Q: What chemical problem does this site on the HEPN domain-containing protein from Thermoanaerobacter pose for a nanobody?

A: The surface is mostly helical and mixes hydrophobic side chains with charged and polar ones. A binder has to cover the former while leaving the latter with partners or access to water. The structures and binding effects here are all computed predictions, not measurements.

Q: These are the sequences, each numbered sequentially rather than by an antibody scheme.

Target: MYDTVAFHCQQAVEKYLKGYLIFYGSSIKKTHDLTVLCNMCTNYNEGFKDFFDDCKFLTVFYNEIKYPPAETYEEVTKEEAQKAFEIAQKIRGFVLEQINS

Starting nanobody: QVQLQESGGGSVQAGGSLRLSCVASGSIRRMDIMDWYRQAPGKQRELVAGIFSQGIALYGDFVKGRFTISRDNAKNTVYLQMDSLKPEDTAVYYCAALRMLRSGPLYDYWGHGTQVTVSS

Predicted structure:
């Protein structure tokens, strides 16, 4: 299901952004909101501003309720999952370049 | 700790096919994502394909149906079947894997790369 793909992409980006903040010594907020985390990252590299809209798109795919989605949720489309995947891999590369330099 | 090793690269003429393999030193069953990237000289690394633990595969836009990613958990291997190859597919191809711990960090594994060269 594409909703699981999108969720994994949201989780990957959450962990990359938190890992970035830890690498530079920032305290970590307990949040799943990628726009909050992205904004915190801009304090260390203004290049994260380019990802704000991407993070806003991704952050909706986090789901705290782990029941079957058959009742009331809207299905994630292939196009949405594709976009989520491309965003996650773009941010993955951006973060890895900085912490590996 | 997991080590990834790519193989199957080489030289082919345009229109030809290659099959890349990526063998892991440990179980790939727990990897959330396994993917292939490529990087040509002087260019940024770009996503080719990814396959998720539930079996869904996604591809970069330039692939246009020419490549197929698959995984064989029993052999701890991920494959990239590349058909209808073009000179612009010339690059070093890297296998990567991502494991996310539920309440912890992620582990991001990369292979060493295999060269693919497509001549006109």
């Amino acid at each position: 299901m594409y909703d699981t793909v999108a969720f994994h992409c949201q989780q990957a980006v959450e962990k990359y952004l938190k890992g970035y903040l830890i690498f530079y010594g920032s305290s970590i907020k307990k949040t799943h909101d990628l726009t909050v985390l992205c904004n915190m990252c801009t304090n260390y590299n203004e290049g994260f501003k380019d990802f704000f809209d991407d993070c806003k798109f991704l952050t909706v795919f986090y789901n705290e309720i782990k029941y079957p989605p058959a009742e009331t949720y809207e299905e994630v489309t292939k196009e949405e999952a594709q976009k989520a995947f491309e965003i996650a891999q773009k941010i993955r590369g951006f973060v890895l370049e900085q912490i590996n330099s | 700790q997991v080590q990834l090793q790519e193989s199957g690269g080489g030289s082919v003429q345009a229109g030809g096919s290659l099959r890349l393999s990526c063998v892991a030193s440990g179980s790939i069953r727990r990897m959330d994502i396994m993917d292939w990237y490529r990087q040509a000289p002087g260019k940024q690394r770009e996503l080719v394909a990814g396959i998720f633990s539930q079996g869904i595969a996604l591809y970069g836009d330039f692939v246009k149906g020419r490549f197929t990613i698959s995984r064989d958990n029993a052999k701890n291997t991920v494959y990239l079947q590349m058909d209808s190859l073009k000179p612009e597919d010339t690059a070093v191809y890297y296998c990567a894997a991502l494991r996310m711990l539920r309440s912890g960090p992620l582990y991001d594994y990369w292979g060493h790369g295999t060269q693919v060269t497509v001549s006109s």

How do they meet?

A: The binder's CDR2 covers target Val5, His8 and Phe85, CDR3 lies against target Lys15 and Tyr16, and two binder aspartates pair with target Arg92. Each step mutates the binder and is compared with the template, the best design so far.

Q: What does Ile56Val + Ala97Arg + Arg102Glu do?

A: Predicted binding is much weaker, and no reliable complex emerges. Valine shortens a CDR2 side chain that rests on target Met1, Tyr2 and Val5, while Arg97 puts positive charge near target Arg92. Either could outweigh relieving the possible repulsion between binder Arg102 and target Lys66.

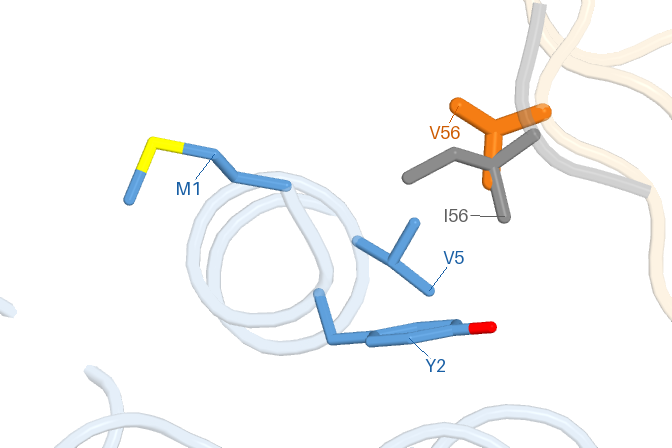
Ile56Val overlaid on the template's pose by target Met1, Tyr2 and Val5, with the old side chain gray, the new orange and the target blue. Here and below, any dashes link polar atoms that lie close in one sampled model; some don't hold up in repeat predictions, and the text doesn't count them.

Q: And Asp32Ser + Leu58Ile + Met100Ala?

A: This underperforms badly in silico, with no dependable pose. Binder Asp32 only grazes target His8, but Leu58 rests on target Phe85, and Met100 spans target His8, Gln11, Ala12 and Lys15. Alanine cannot match that reach, though the three effects are inseparable.

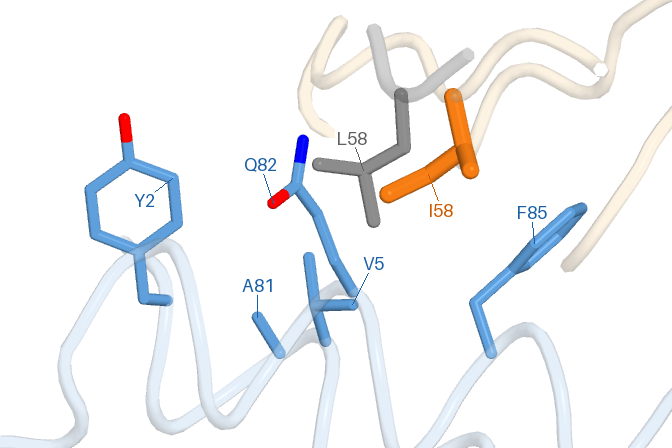
Leu58Ile near target Val5, Gln82 and Phe85.

Q: What about Leu106Phe in CDR3?

A: It is expected to be a far weaker binder. Leucine fits against target Lys15 and Tyr16, whereas the variant finds no convincing placement. The rigid ring may be too bulky there.

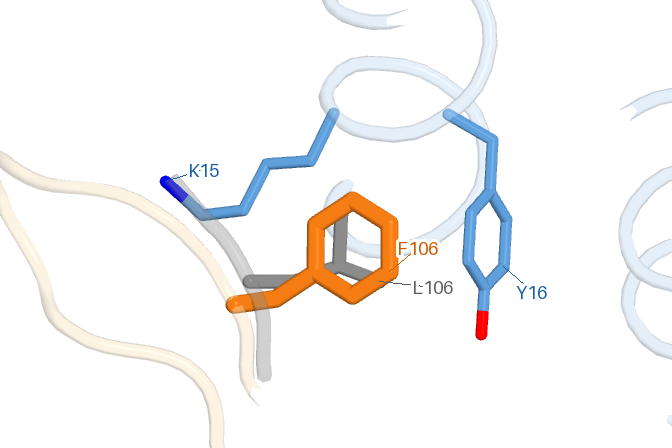
Leu106Phe with target Lys15 and Tyr16.

Q: How does Asp108His fare?

A: It is far inferior by the score. The aspartate hydrogen-bonds to target Tyr16 and forms a salt bridge with target Arg92. Histidine lacks the negative charge, which plausibly explains why the pose becomes uncertain.

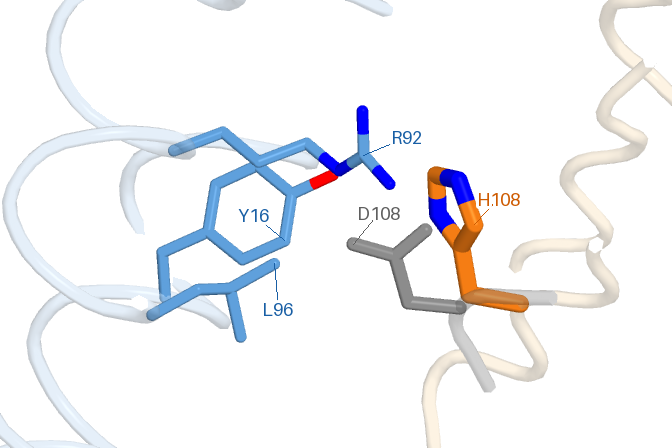
Asp108His with target Tyr16, Arg92 and Leu96.

Q: Phe52Leu + Gln54Asp + Leu101Asp?

A: Predicted binding is far weaker, without a trustworthy pose. Binder Phe52 covers target Val5, His8, Cys9 and Phe85, Gln54 meets target Thr4, and the Leu101 backbone bonds to target Lys15. Losing the central ring is a plausible cause, but it is not isolated.

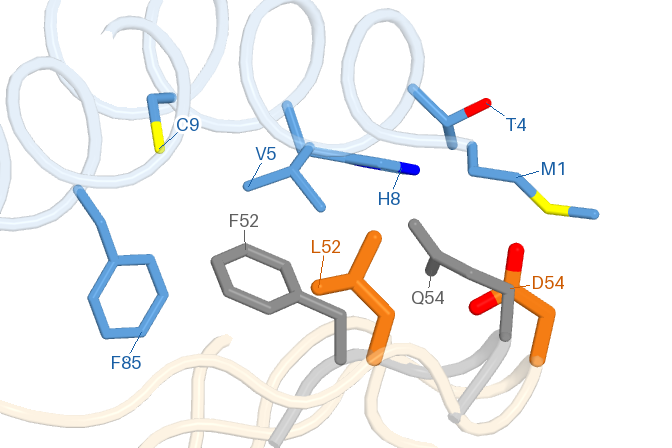
Phe52Leu + Gln54Asp near target Thr4, Val5, His8 and Phe85.

Q: What happens with Leu101Glu?

A: It outperforms in silico and becomes the template. The backbone hydrogen bond to target Lys15 persists, and binder framework residue Trp110 now leans on target Arg92. Glutamate may suit an exposed spot near a lysine, but it gains no contact that would explain the result.

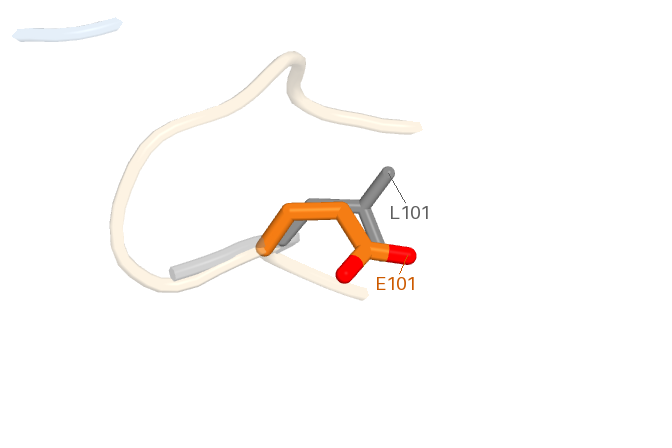
Leu101Glu, with no target residue near enough to draw.

Q: And Phe52Leu + Leu58Val + Tyr59Ala in CDR2?

A: The variant is much inferior by the score and has no reliable pose. All three side chains shrink: Phe52 on the patch around target Val5, Leu58 on target Gln82 and Phe85, and Tyr59, whose backbone bonds to target Gln82. Reduced packing is a likely cost.

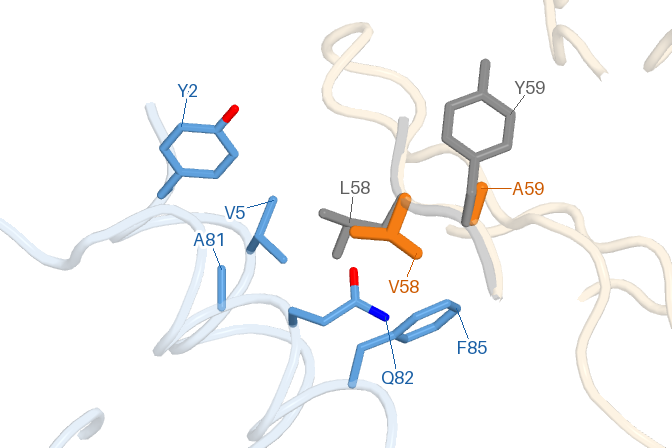
Leu58Val + Tyr59Ala overlaid on the template's pose, near target Gln82 and Phe85.

Q: What comes of Phe52Tyr + Asp108Ala + Tyr109Val?

A: A far weaker binder is expected, with no settled placement. Tyrosine brings a hydroxyl to a largely hydrophobic patch, and alanine removes the groups that bond to target Tyr16 and Arg92. Binder Tyr109 only brushes that arginine, so the other two mutations are likelier suspects.

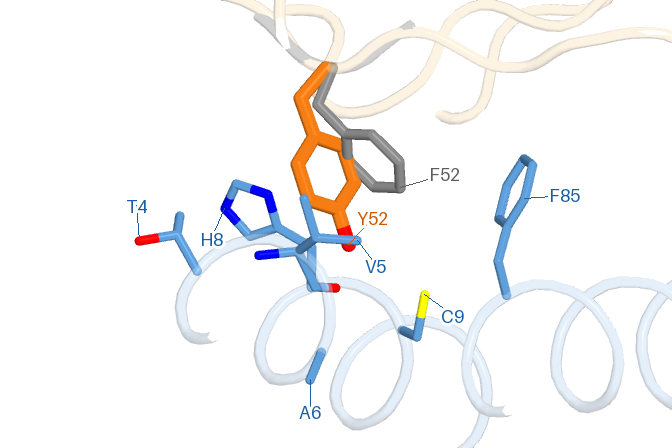
Phe52Tyr overlaid on the template's pose, near target Val5, His8, Cys9 and Phe85.

Q: What about Leu58Val alone?

A: It underperforms heavily in silico, and the complex is again uncertain. Valine is shorter and branches next to the backbone, so it probably cannot reproduce leucine's fit against target Gln82 and Phe85.

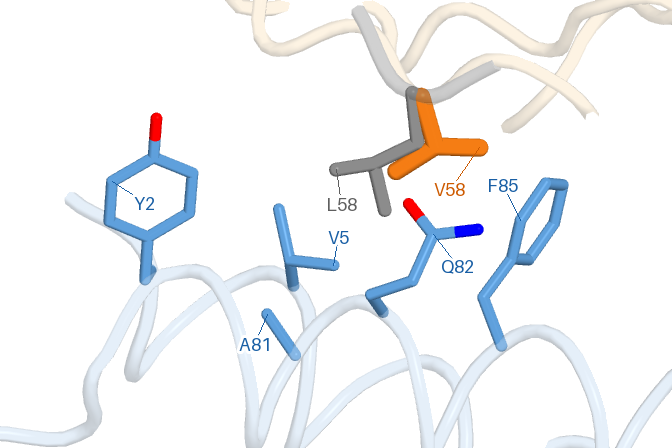
Leu58Val overlaid on the template's pose, near target Ala81, Gln82 and Phe85.

Q: How does Arg30Thr + Gln54Phe + Gly104Asp do?

A: Predicted binding is stronger, and all three carry forward. Binder Phe54 packs against target Met1, Thr4, Val5 and His8, which the template's glutamine only skims. Asp104 keeps glycine's backbone bond to target Lys15, and position 30 has no lasting contact either way. Binder Phe52 loses target Cys9, and Trp110 loses target Arg92. The new ring is the most visible gain, although credit cannot be assigned from this step.

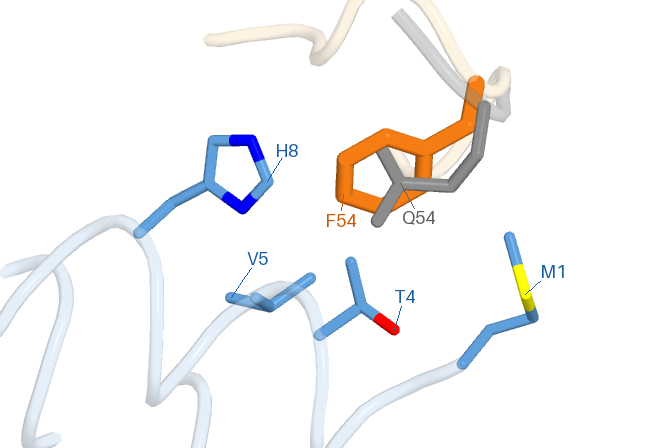
Gln54Phe with target Met1, Thr4, Val5 and His8.

Q: And Phe54His?

A: By the score it is far inferior. Histidine hydrogen-bonds to the target Met1 backbone and still meets Thr4, while binder Leu98 gains contact with target Arg92. Packing on target Val5 and His8 disappears, however, suggesting that a polar bond does not repay the lost coverage.

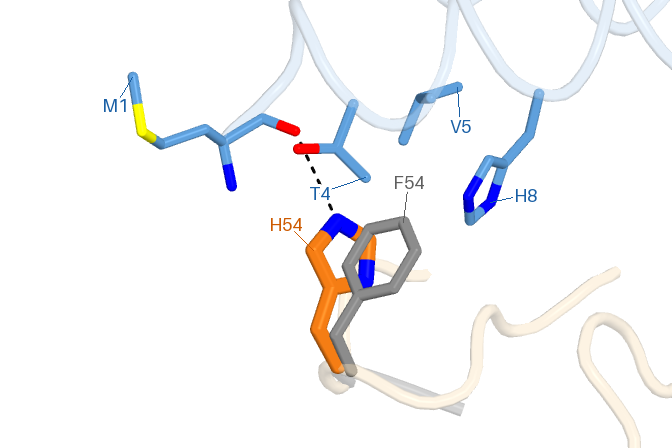
Phe54His with target Met1, Thr4, Val5 and His8.

Q: What does Tyr59Leu do?

A: It is expected to be a much weaker binder, with no credible pose. Tyr59 bonds to target Gln82 through its backbone, which leucine could also do, so the contacts leave this unexplained. The ring may support the binder's own structure.

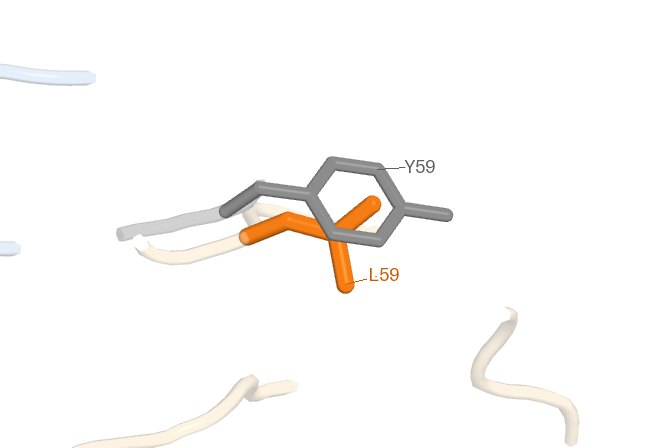
Tyr59Leu, with no target residue within drawing range.

Q: Phe54Leu?

A: Predicted binding is much weaker, and the placement is unreliable. Leucine is hydrophobic too, so the patch at target Met1, Thr4, Val5 and His8 seems to reward phenylalanine's broad, flat shape in particular.

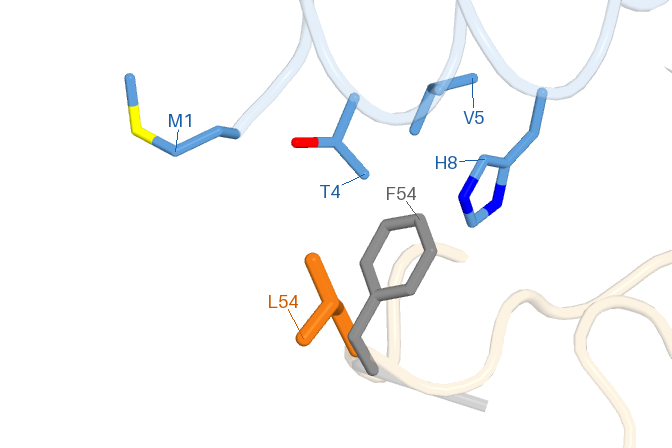
Phe54Leu beside target Met1, Thr4, Val5 and His8.

Q: What about Phe54Gly + Leu58Pro + Arg102Val?

A: The combination underperforms severely in silico and yields no dependable complex. Glycine removes the ring over target Val5, and proline constrains the backbone where leucine meets target Phe85. Valine also gives up the salt bridge that binder Arg102 makes with target Glu64 in this template. Any of these could matter.

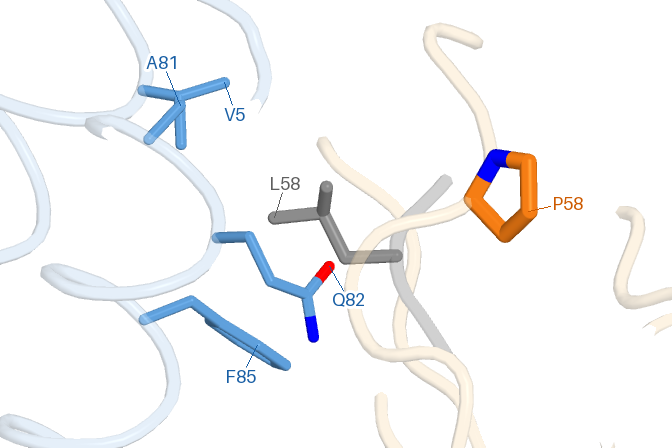
Leu58Pro overlaid on the template's pose, near target Val5, Gln82 and Phe85.

Q: How does Phe52Trp fare?

A: It is far inferior by the score. Tryptophan keeps target Val5, His8 and Phe85 and adds a hydrogen bond to His8, while binder Trp110 regains target Arg92. But binder Met100 loses target Ala12 and Lys15, and Glu101 loses its backbone bond to that lysine. The larger ring may push CDR3 out of position.

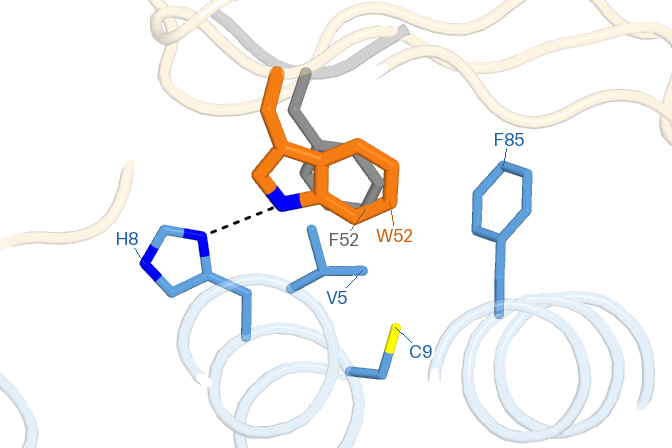
Phe52Trp with target Val5, His8, Cys9 and Phe85.

Q: And Ile33Leu in CDR1?

A: This is expected to be a stronger binder, and it becomes the template. Leucine packs against target Phe85, which isoleucine hardly reaches, and binder Trp110 returns to target Arg92. Moving the branch outward apparently improves the fit without adding bulk.

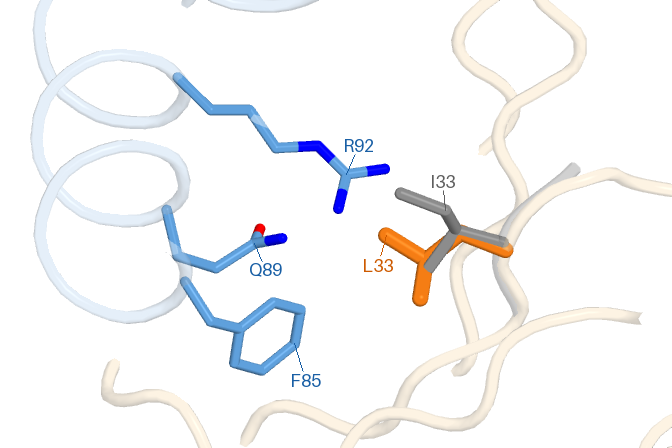
Ile33Leu with target Phe85, Gln89 and Arg92.

Q: What does Ser103Thr do?

A: Predicted binding is about the same, so the template keeps serine. Both residues merely brush target Lys15, and the extra methyl group seems to add little.

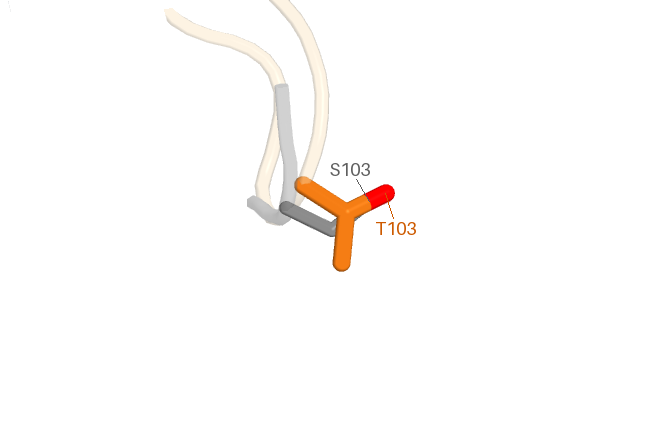
Ser103Thr, with no target residue close enough to show.

Q: Leu58Phe + Glu101Asp + Leu106Ile?

A: It underperforms by a wide margin in silico, with no convincing pose. Two fitted leucines change shape, one against target Gln82 and Phe85, the other against target Ala12, Lys15 and Tyr16. These seem likelier causes than position 101, which bonds through its backbone, but none is isolated.

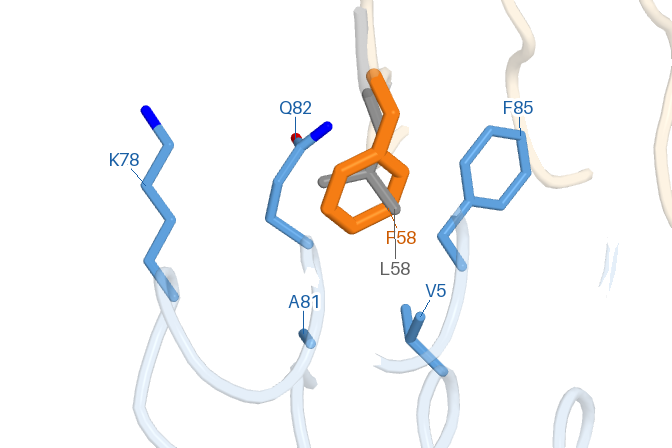
Leu58Phe near target Ala81, Gln82 and Phe85.

Q: What about Phe54Glu + Leu58Met + Glu101Lys?

A: Predicted binding is far weaker. Binder Met58 adds target Val5 and Ala81 to leucine's contacts, but Glu54 trades packing on target Met1, Thr4 and Val5 for a hydrogen bond to His8. Lys101 loses the backbone bond to target Lys15, perhaps through charge repulsion. Binder Met100, Leu106 and Trp110 also lose target Gln11, Ala12 and Arg92, respectively, so the interface appears to loosen broadly.

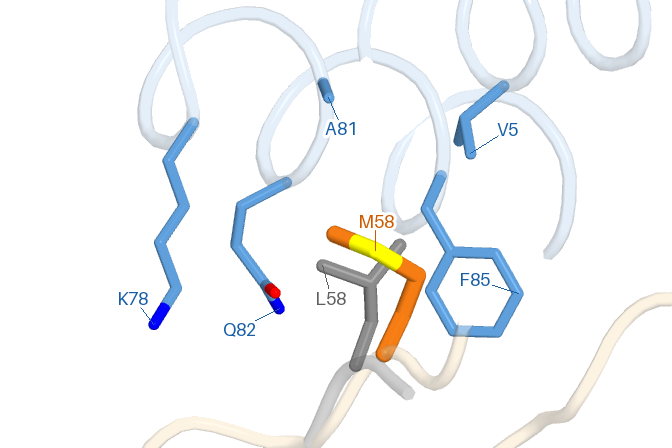
Leu58Met near target Val5, Ala81, Gln82 and Phe85.

Q: Which design comes out best?

A: The one carrying Arg30Thr + Ile33Leu + Gln54Phe + Leu101Glu + Gly104Asp. Its modelled interface is confident, and it is expected to be a far stronger binder than the start.

Final nanobody: QVQLQESGGGSVQAGGSLRLSCVASGSIRTMDLMDWYRQAPGKQRELVAGIFSFGIALYGDFVKGRFTISRDNAKNTVYLQMDSLKPEDTAVYYCAALRMERSDPLYDYWGHGTQVTVSS

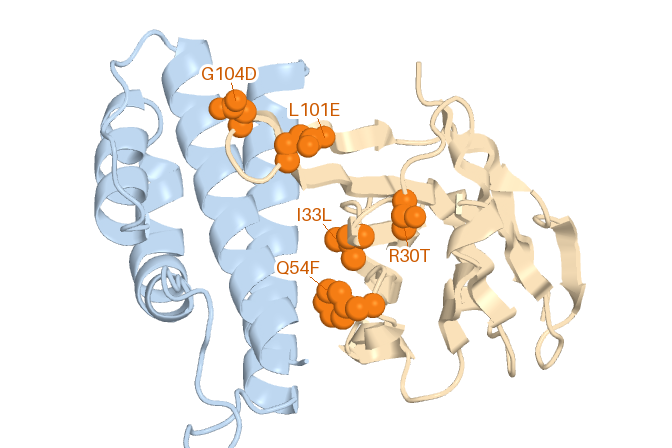
The final complex, with the target pale blue, the binder pale orange and side chains that differ from the start as orange spheres.

Q: So what does this target want from a binder?

A: The predictions favor closely fitted hydrophobic cover from target Met1 and Val5 across to Phe85. The binder supplies it with phenylalanines at 52 and 54, leucines at 33, 47 and 58, and Ile56, with Tyr59 retained alongside. Around target Ala12, Lys15 and Tyr16, they favor Met100 and Leu106, plus backbone hydrogen bonds from positions 101 and 104, both acidic in the best design. Target Arg92 is met by binder Asp35, Asp108 and Trp110, and target Gln89 by binder Tyr37.

The predictions argue against removing the charge at binder position 108, enlarging the side chains at 52 or 106, shortening Leu58, swapping Tyr59 for leucine, or trading Phe54's packing for a hydrogen bond. On this surface, even a swap between two hydrophobic residues can carry a large predicted cost when the shape changes.